The target was a lipocalin-like domain-containing protein from Parabacteroides.

Target sequence: MKTNMGKVFTTLLCMMMCLSLYAQGFTPDMVVGLWNFSAPNAPYGYQEGTCQIKKTGENLSAVFTISGTEMTVKEIKKESNTYKCNFYVDGTYVSLIFKQEDKKQLVGKANAEGMVIPITFTKIIKAVQAR

Starting nanobody, numbered sequentially along the chain: EVQLVESGGGLVQPGRSLTLSCAASGFTSNNYLMGWYRQAPGKQRELVAAIFNENINYADSVKGRFTISRDNAKNSIYLQMNSLRPEDTALYYCALKIFDRSDPGHKATDYWGQGTQVTVSS

Predicted complex (target, then binder):
């Protein structure tokens, strides 16, 4: 009895939350997902990798992966159509600004200790129900 | 052993010029950034100019007055400082950051010179 009532309540709550978001004009953030990045002007060894962007509650975060090493970005701030974050790459502080260019591309710039490095992201076709 | 040898500092009058030099040695990587930082009394160290390959960046306060250049044969960088102002008075440091992901730990290693004093005073 308690389990069935919990399922019904949870389902209704999820539906109500979705309807409330549509009523407020909220849409899912299209930057969420798995991306390949390319930065050909970066130092050798940092010119390509992946970036997984996630949304947990109201927080956007990411994990960059370069040659099997992960760099965590705890918070990405959205300001209008621009996304901003700061994180460390192998001990170097990086400031990153990017925006959605189209459905499958993000474009931006990384600033690392005076190096201004153009960076592009290309959406990876993800498998359904990744485990 | 990595060494950074700075020179060229001194006392000059406002509006005059100085050239700082930094020679780097003791490393074999070609994957490095070099630059100049400065620290005035009571302030945090700040970037002045940096060079990596053809990528050059300047602090806003020095754009148009300072020029960074590099001599690859000598692993040396230079800072031409024109139109010097009293607010340019600081200890100027040469910095080297080596990016070598072939090393264990995958960390960039920072090296700093001892600094050369620039004093701009009438």
């Amino acid at each position: 009895m308690k389990t069935n009532m919990g399922k019904v309540f949870t389902t209704l709550l999820c539906m109500m939350m979705c309807l409330s978001l549509y009523a407020q004009g909220f849409t899912p953030d299209m930057v969420v997902g798995l991306w390949n990045f390319s930065a050909p002007n970066a130092p050798y060894g940092y010119q390509e990798g992946t970036c997984q962007i996630k949304k947990t509650g109201e927080n956007l975060s990411a994990v960059f992966t370069i040659s099997g090493t992960e760099m965590t970005v705890k918070e990405i701030k959205k300001e209008s159509n621009t996304y901003k974050c700061n994180f460390y790459v192998d001990g170097t502080y990086v400031s990153l600004i990017f925006k959605q260019e189209d459905k499958k591309q993000l474009v931006g710039k990384a600033n690392a200790e005076g190096m201004v490095i153009p960076i592009t992201f290309t959406k990876i076709i993800k498998a359904v129900q990744a485990r | 052993e990595v060494q950074l040898v700075e020179s060229g500092g001194g006392l000059v009058q406002p509006g005059r010029s100085l050239t700082l030099s930094c020679a780097a040695s003791g490393f074999t990587s070609n994957n490095y950034l070099m630059g100049w930082y400065r620290q005035a009394p009571g302030k945090q160290r700040e970037l002045v100019a940096a060079i990596f390959n053809e990528n050059i960046n300047y602090a806003d306060s020095v754009k148009g007055r300072f020029t960074i250049s590099r001599d690859n044969a000598k692993n040396s960088i230079y800072l031409q400082m024109n139109s010097l102002r009293p607010e340019d008075t600081a200890l100027y440091y040469c910095a080297l950051k080596i990016f070598d992901r072939s090393d264990p730990g995958h960390k960039a290693t920072d090296y700093w010179g001892q600094g050369t004093q620039v004093t701009v005073s009438s």

All structures and outcomes described here were predicted by a model, and none was measured experimentally.

## Mutant 1: N55Q and D103G

In the starting binder, the first template, CDR2 residue N55 hydrogen-bonded to the backbone of target V116, while D103 in CDR3 had no stable contact. Together, N55Q and D103G were expected to enhance affinity greatly, and this mutant became the template.

Q55 kept the bond and added packing against target M115 and V116, and G103 brushed target G45, Y46 and D90. Binder K97 stopped packing against target T92. Glutamine's longer reach may have helped, as may removing a negative charge near target D90, but the effects were not separated.

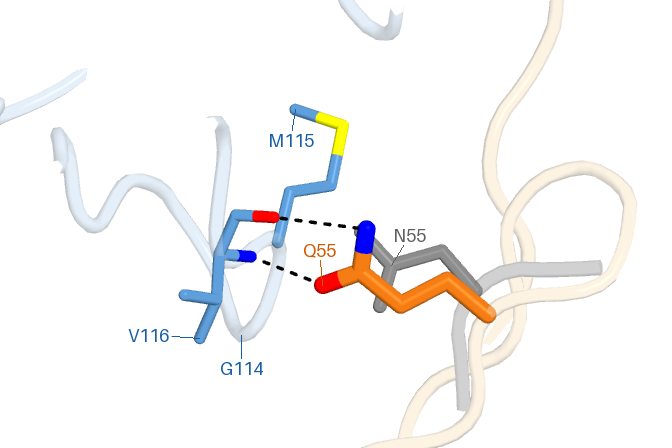
N55Q beside target G114, M115 and V116, with the old side chain gray, the new one orange and target residues blue. Only one of the repeated predictions is pictured each time, with dashes for its possible hydrogen bonds; some don't hold up in repeat predictions, and the text doesn't count them.

## Mutant 2: Q55N and P104G

Q55N restored the shorter amide beside target M115 and V116. P104G removed a CDR3 proline that lay against target Y46, I66, T69 and M71 and made a backbone hydrogen bond to T69. A large reduction in affinity was expected, so the template stayed.

The binder shifted, both new residues made only faint contact, and binder H106 moved onto target Y46, I66 and T69. That apparently did not make up for the packing and hydrogen bonds lost in two loops.

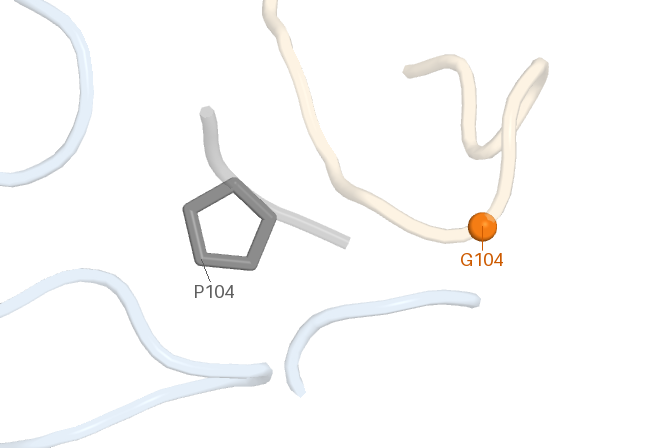
P104G, with the old binder laid onto the new pose and no target residue near enough to draw.

## Mutant 3: L33R and G105S

L33R replaced a CDR1 leucine resting on target M115, and G105S a CDR3 glycine whose backbone hydrogen-bonded to target D90. The pair was expected to reduce affinity sharply and was dropped.

R33 still met target M115 and gained a salt bridge and a bond to the backbone of target E113. However, S105 had no lasting contact, binder F99 lost target M115, and binder D110 came near the like-charged E113. These costs may have outweighed the salt bridge.

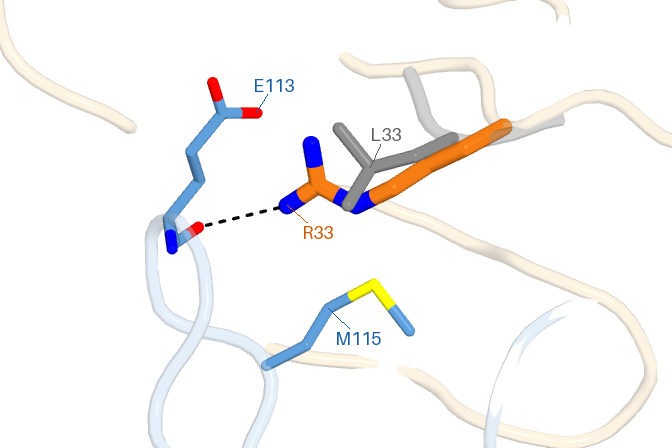
L33R with target E113 and M115.

## Mutant 4: L33I and A108V

L33I reshaped the side chain on target M115, while A108V enlarged a CDR3 residue that grazed target D90. Expected affinity fell steeply, and neither replacement was kept.

The model could not place this binder confidently, so no contacts explain the loss. Both new residues branch close to the backbone, which can restrict its conformation, but neither could be blamed individually.

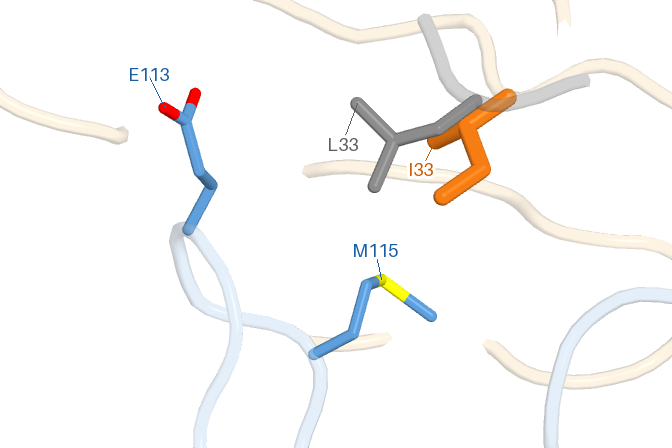
L33I with target E113 and M115.

## Mutant 5: F99Y and G103W

F99Y added a hydroxyl to a CDR3 ring nestled among target P43, Y46 and M115. G103W put a bulky ring where glycine skimmed target G45, Y46 and D90. This combination was expected to reduce affinity greatly, leaving the template unchanged.

No reliable pose emerged. A buried hydroxyl or a crowded loop could have been responsible, though both are guesses.

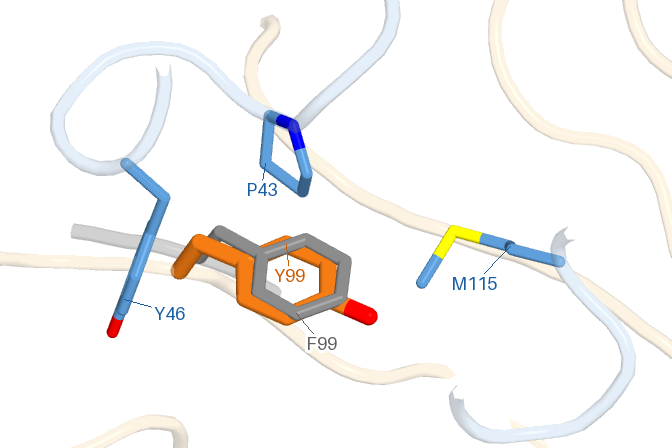
F99Y with target P43, Y46 and M115.

## Mutant 6: L33I and P104Y

L33I, at the contact with target M115, was now paired with P104Y, at the proline covering target Y46, I66, T69 and M71. The mutant was expected to reduce affinity and was set aside.

I33 still lay against target M115, whereas Y104 only brushed target S67 and T69. Binder H106 picked up target Y46. The loss plausibly came from giving up the proline's contacts with too little in return.

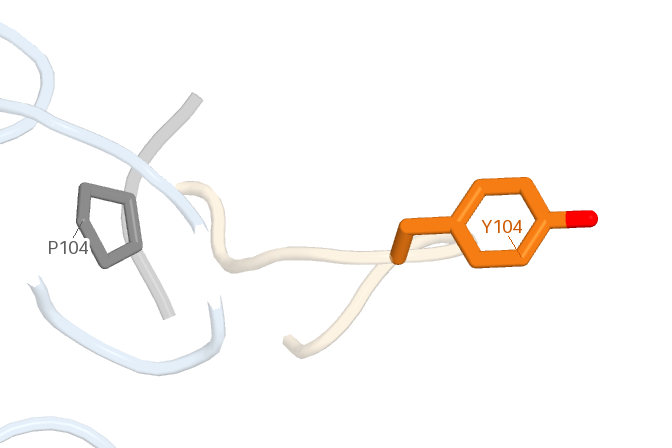
P104Y, with the old binder overlaid on the new pose and no target residue within drawing distance.

## Mutant 7: Q55H and S102G

Q55H exchanged the glutamine that lay along target M115 and V116 and bonded to the V116 backbone. S102G trimmed a CDR3 serine in light contact with target S67. Affinity was expected to drop substantially, so the template stood.

Without a trustworthy pose, the cause remained open. Histidine may not reproduce glutamine's hydrogen-bond geometry, and another glycine may have loosened CDR3.

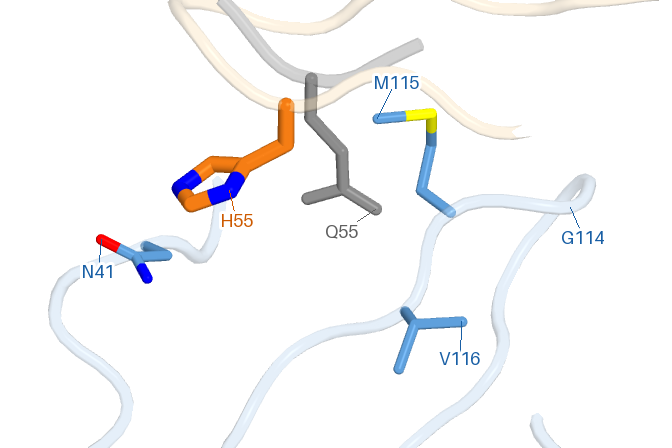
Q55H with target N41, G114, M115 and V116.

## Mutant 8: N31S and S102G

N31S shortened a CDR1 residue that sat against target P43 and Y44 and hydrogen-bonded to the Y44 backbone. S102G again removed the serine near target S67. These replacements were expected to reduce affinity severely and were discarded.

The binder's placement was uncertain here too. Serine may be too short to stand in for asparagine, but S102G could also have contributed.

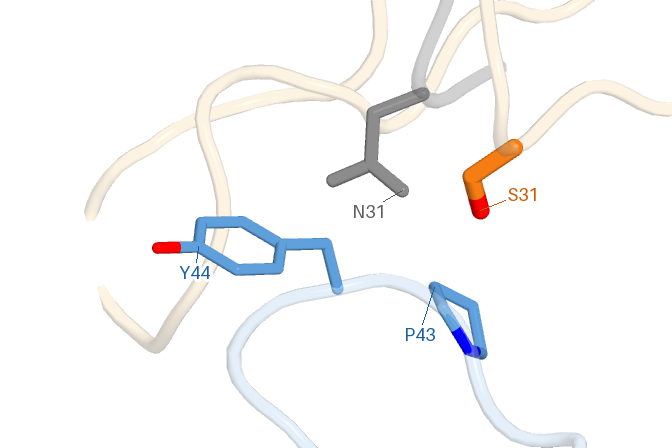
N31S with target P43 and Y44.

## Mutant 9: N57R and D100G

N57R altered a CDR2 residue that touched target G114 and hydrogen-bonded to its backbone. D100G removed a CDR3 side chain at the fringe of target Y44, G45 and Y46. The expected result was a large reduction in affinity, and the template was retained.

R57 reached target G114 without the hydrogen bond, and binder F99 lost target Y46. New contacts from binder K107 and A108 to target D90 suggested that CDR3 had rearranged, seemingly without offsetting those losses.

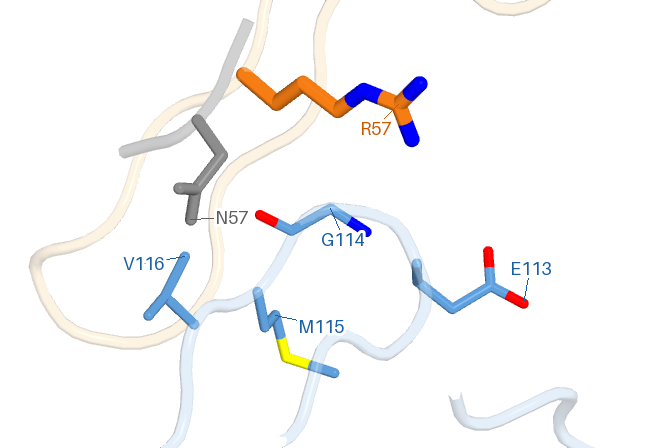
N57R with target E113, G114, M115 and V116.

## Mutant 10: F52W and G103S

F52W enlarged the CDR2 ring seated on target A42, P43 and M115, and G103S added a side chain where glycine lightly met target G45, Y46 and D90. The two were expected to reduce affinity and were not carried forward.

W52 hydrogen-bonded to the backbone of target N41 and kept P43 and M115, but lost A42. S103 had no consistent contact. Phenylalanine may have fitted this surface better, or the loop may have favored glycine.

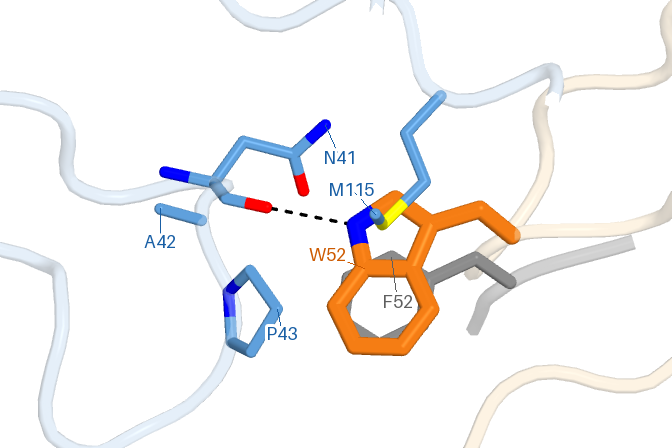
F52W with target N41, A42, P43 and M115.

## Mutant 11: R101Y and P104Y

R101Y replaced a CDR3 arginine leaning on target Y44, while P104Y again replaced the proline on target Y46, I66, T69 and M71. This mutant was expected to enhance affinity and became the template.

Y101 lay across target Y44 and G45. Y104 merely grazed target S67, but binder H106 now packed against target Y46 and I66 and hydrogen-bonded to the I66 backbone. Histidine thus took over more of the proline's site than in mutant 6, which, together with the Y101 contacts, may explain the different outcome.

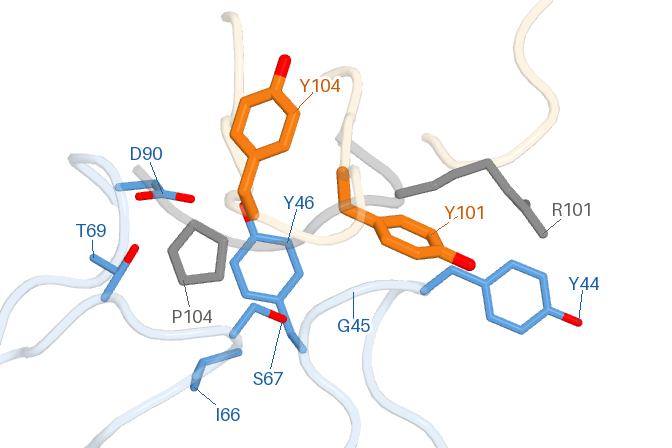
R101Y and P104Y with target Y44, G45, Y46, I66, S67, T69 and D90.

## Mutant 12: N31L and F99M

N31L removed the amide bonded to the backbone of target Y44, and F99M removed the ring among target P43, Y46 and M115. A major loss of affinity was expected, so mutant 11 remained the template.

There was no dependable pose to inspect. Leucine's side chain cannot form that hydrogen bond and methionine lacks a flat aromatic face, so either could have hurt.

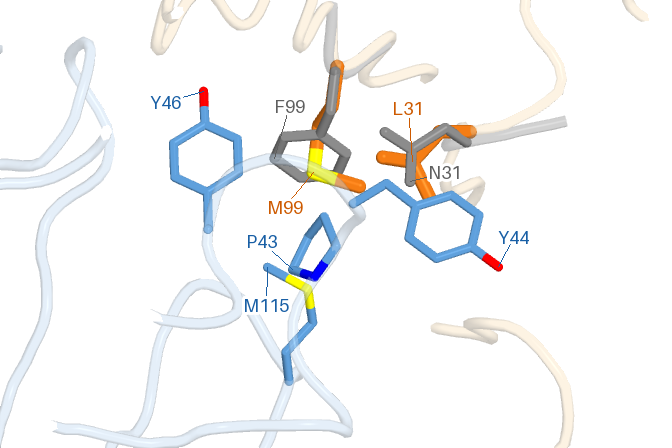
F99M and N31L, laid onto the earlier design's pose, with target P43, Y44, Y46 and M115.

## Mutant 13: N31S and Y101F

N31S shortened the asparagine at target P43 and Y44, and Y101F took the hydroxyl off the ring on target Y44 and G45. The pair was expected to reduce affinity strongly and was not kept.

F101 preserved the tyrosine's contacts, whereas S31 lost the bond to the target Y44 backbone and most of its packing. Target M115 also lost binder F99 while gaining Q55. This pointed toward position 31, consistent with mutant 8, without isolating it.

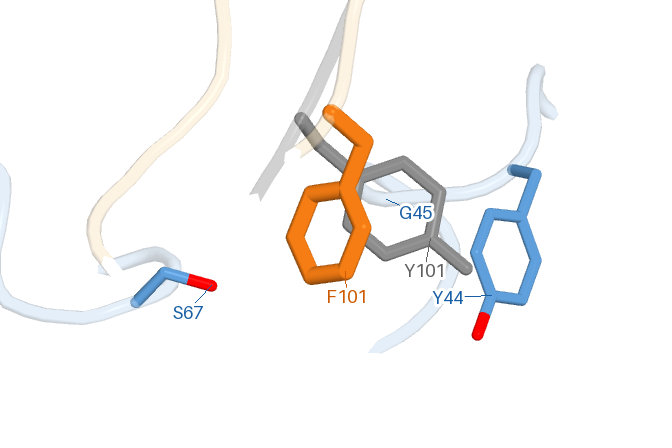
Y101F with target Y44, G45 and S67.

## Mutant 14: Q55H and Y101P

Q55H changed the residue that touched target V116 and bonded to its backbone, and Y101P changed the ring over target Y44 and G45. Expected affinity was greatly reduced, and the template stayed as it was.

The model settled on no clear arrangement. Proline would remove the aromatic surface and constrain the loop, but Q55H, shared with mutant 7, was also a suspect.

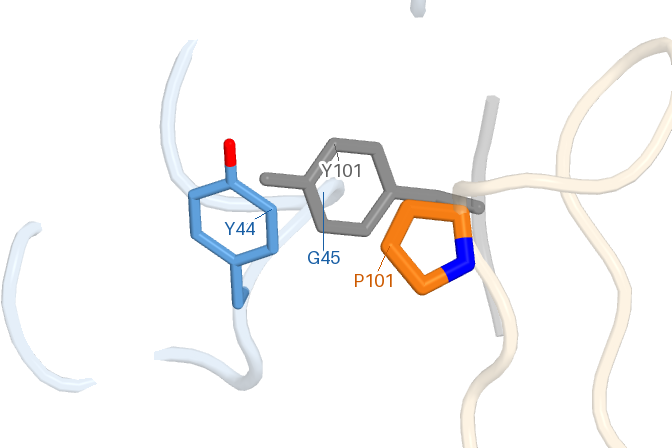
Y101P with target Y44 and G45.

## Mutant 15: L33I and G105Y

L33I revisited the leucine on target M115, alongside G105Y at a glycine that by now only brushed target S67. These replacements were expected to enhance affinity, and both entered the template.

I33 contacted target G114 as well as M115. Y105 remained at the edge of target S67, and binder H106 stopped packing against target D90. Isoleucine's wider contact may have helped, though an indirect effect of Y105 was possible. Given mutants 4 and 6, any benefit of L33I seemed to depend on the surrounding sequence.

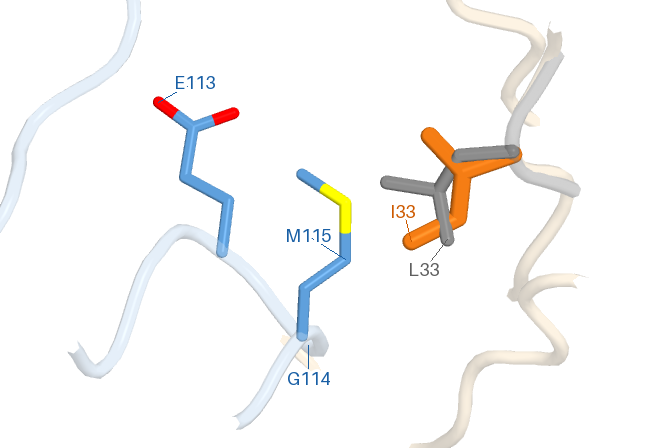
L33I with target E113, G114 and M115.

## Mutant 16: N31M and F52H

N31M replaced the hydrogen-bond partner of the target Y44 backbone, and F52H the ring on target A42, P43 and M115. The mutant was expected to reduce affinity by a wide margin and was dropped.

No convincing pose was found. Putting a nonpolar residue at a polar contact and a polar ring on a hydrophobic patch could each have been costly.

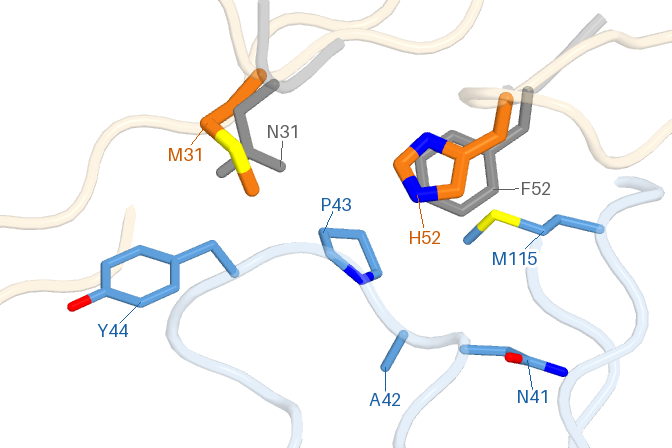
F52H and N31M with target N41, A42, P43, Y44 and M115.

## Mutant 17: S102R and H106L

S102R enlarged the serine just touching target S67. H106L replaced a CDR3 histidine that rested on target Y46, I66 and T69 and hydrogen-bonded to target D90 and the I66 backbone. A steep reduction in affinity was expected, and neither replacement was adopted.

The pose was too uncertain to interpret. Leucine could not supply histidine's side-chain hydrogen bonds, and arginine's bulk and charge may also have disturbed the loop.

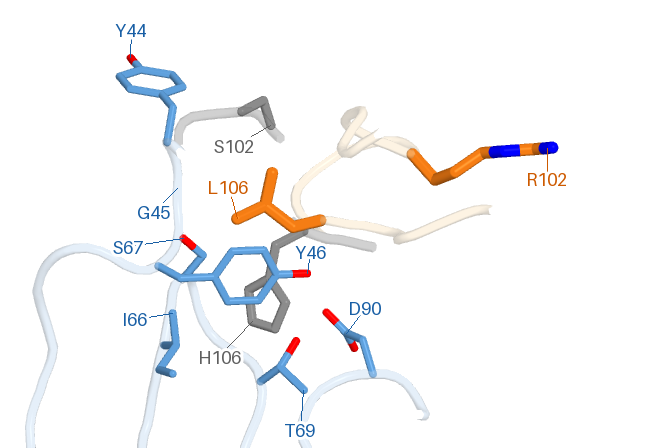
H106L and S102R with target Y44, G45, Y46, I66, S67, T69 and D90.

## The final design and what the target favored

The best design overall was mutant 15, carrying L33I, N55Q, R101Y, D103G, P104Y and G105Y. Its interface was confidently modelled, and together its replacements were expected to enhance affinity greatly over the starting nanobody.

Final sequence: EVQLVESGGGLVQPGRSLTLSCAASGFTSNNYIMGWYRQAPGKQRELVAAIFNEQINYADSVKGRFTISRDNAKNSIYLQMNSLRPEDTALYYCALKIFDYSGYYHKATDYWGQGTQVTVSS

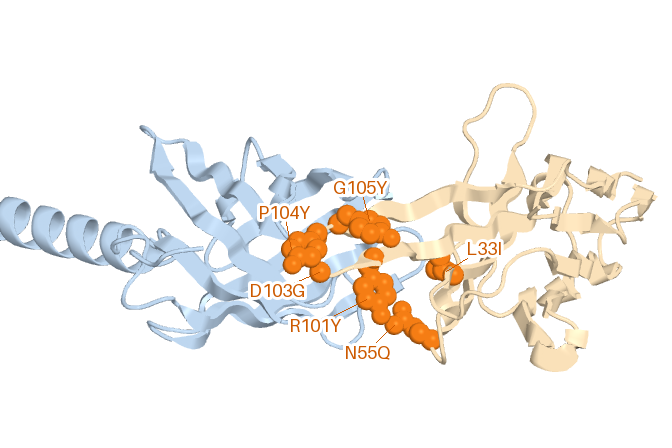
The final complex, with the target pale blue, the binder pale orange and side chains that differ from the start as orange spheres.

The predictions favored amide side chains that reached the target's backbone: binder N31 to target Y44, Q55 to target V116 and N57 to target G114. They also favored hydrophobic packing around target P43 and M115, with binder F52 and F99 touching both and an aliphatic residue at binder position 33 against M115.

In CDR3, the preferred arrangement had an aromatic ring at position 101 over target Y44 and G45, and glycine at 103. Binder H106 combined packing on target Y46, I66 and T69 with hydrogen bonds to I66 and D90. Binder K97 bonded to target T92 and formed a salt bridge with E113, but was never varied. Positions 104 and 105 accepted tyrosine with little direct contact when H106 covered much of the proline's former site.

The predictions argued against replacing those three amides or either phenylalanine, putting arginine at binder position 33 or leucine at 106, and introducing glycine at 100, 102 or 104. A new salt bridge or hydrogen bond did not by itself ensure a gain when existing contacts were lost. Because every mutant carried two replacements, these preferences for single positions remained inferences.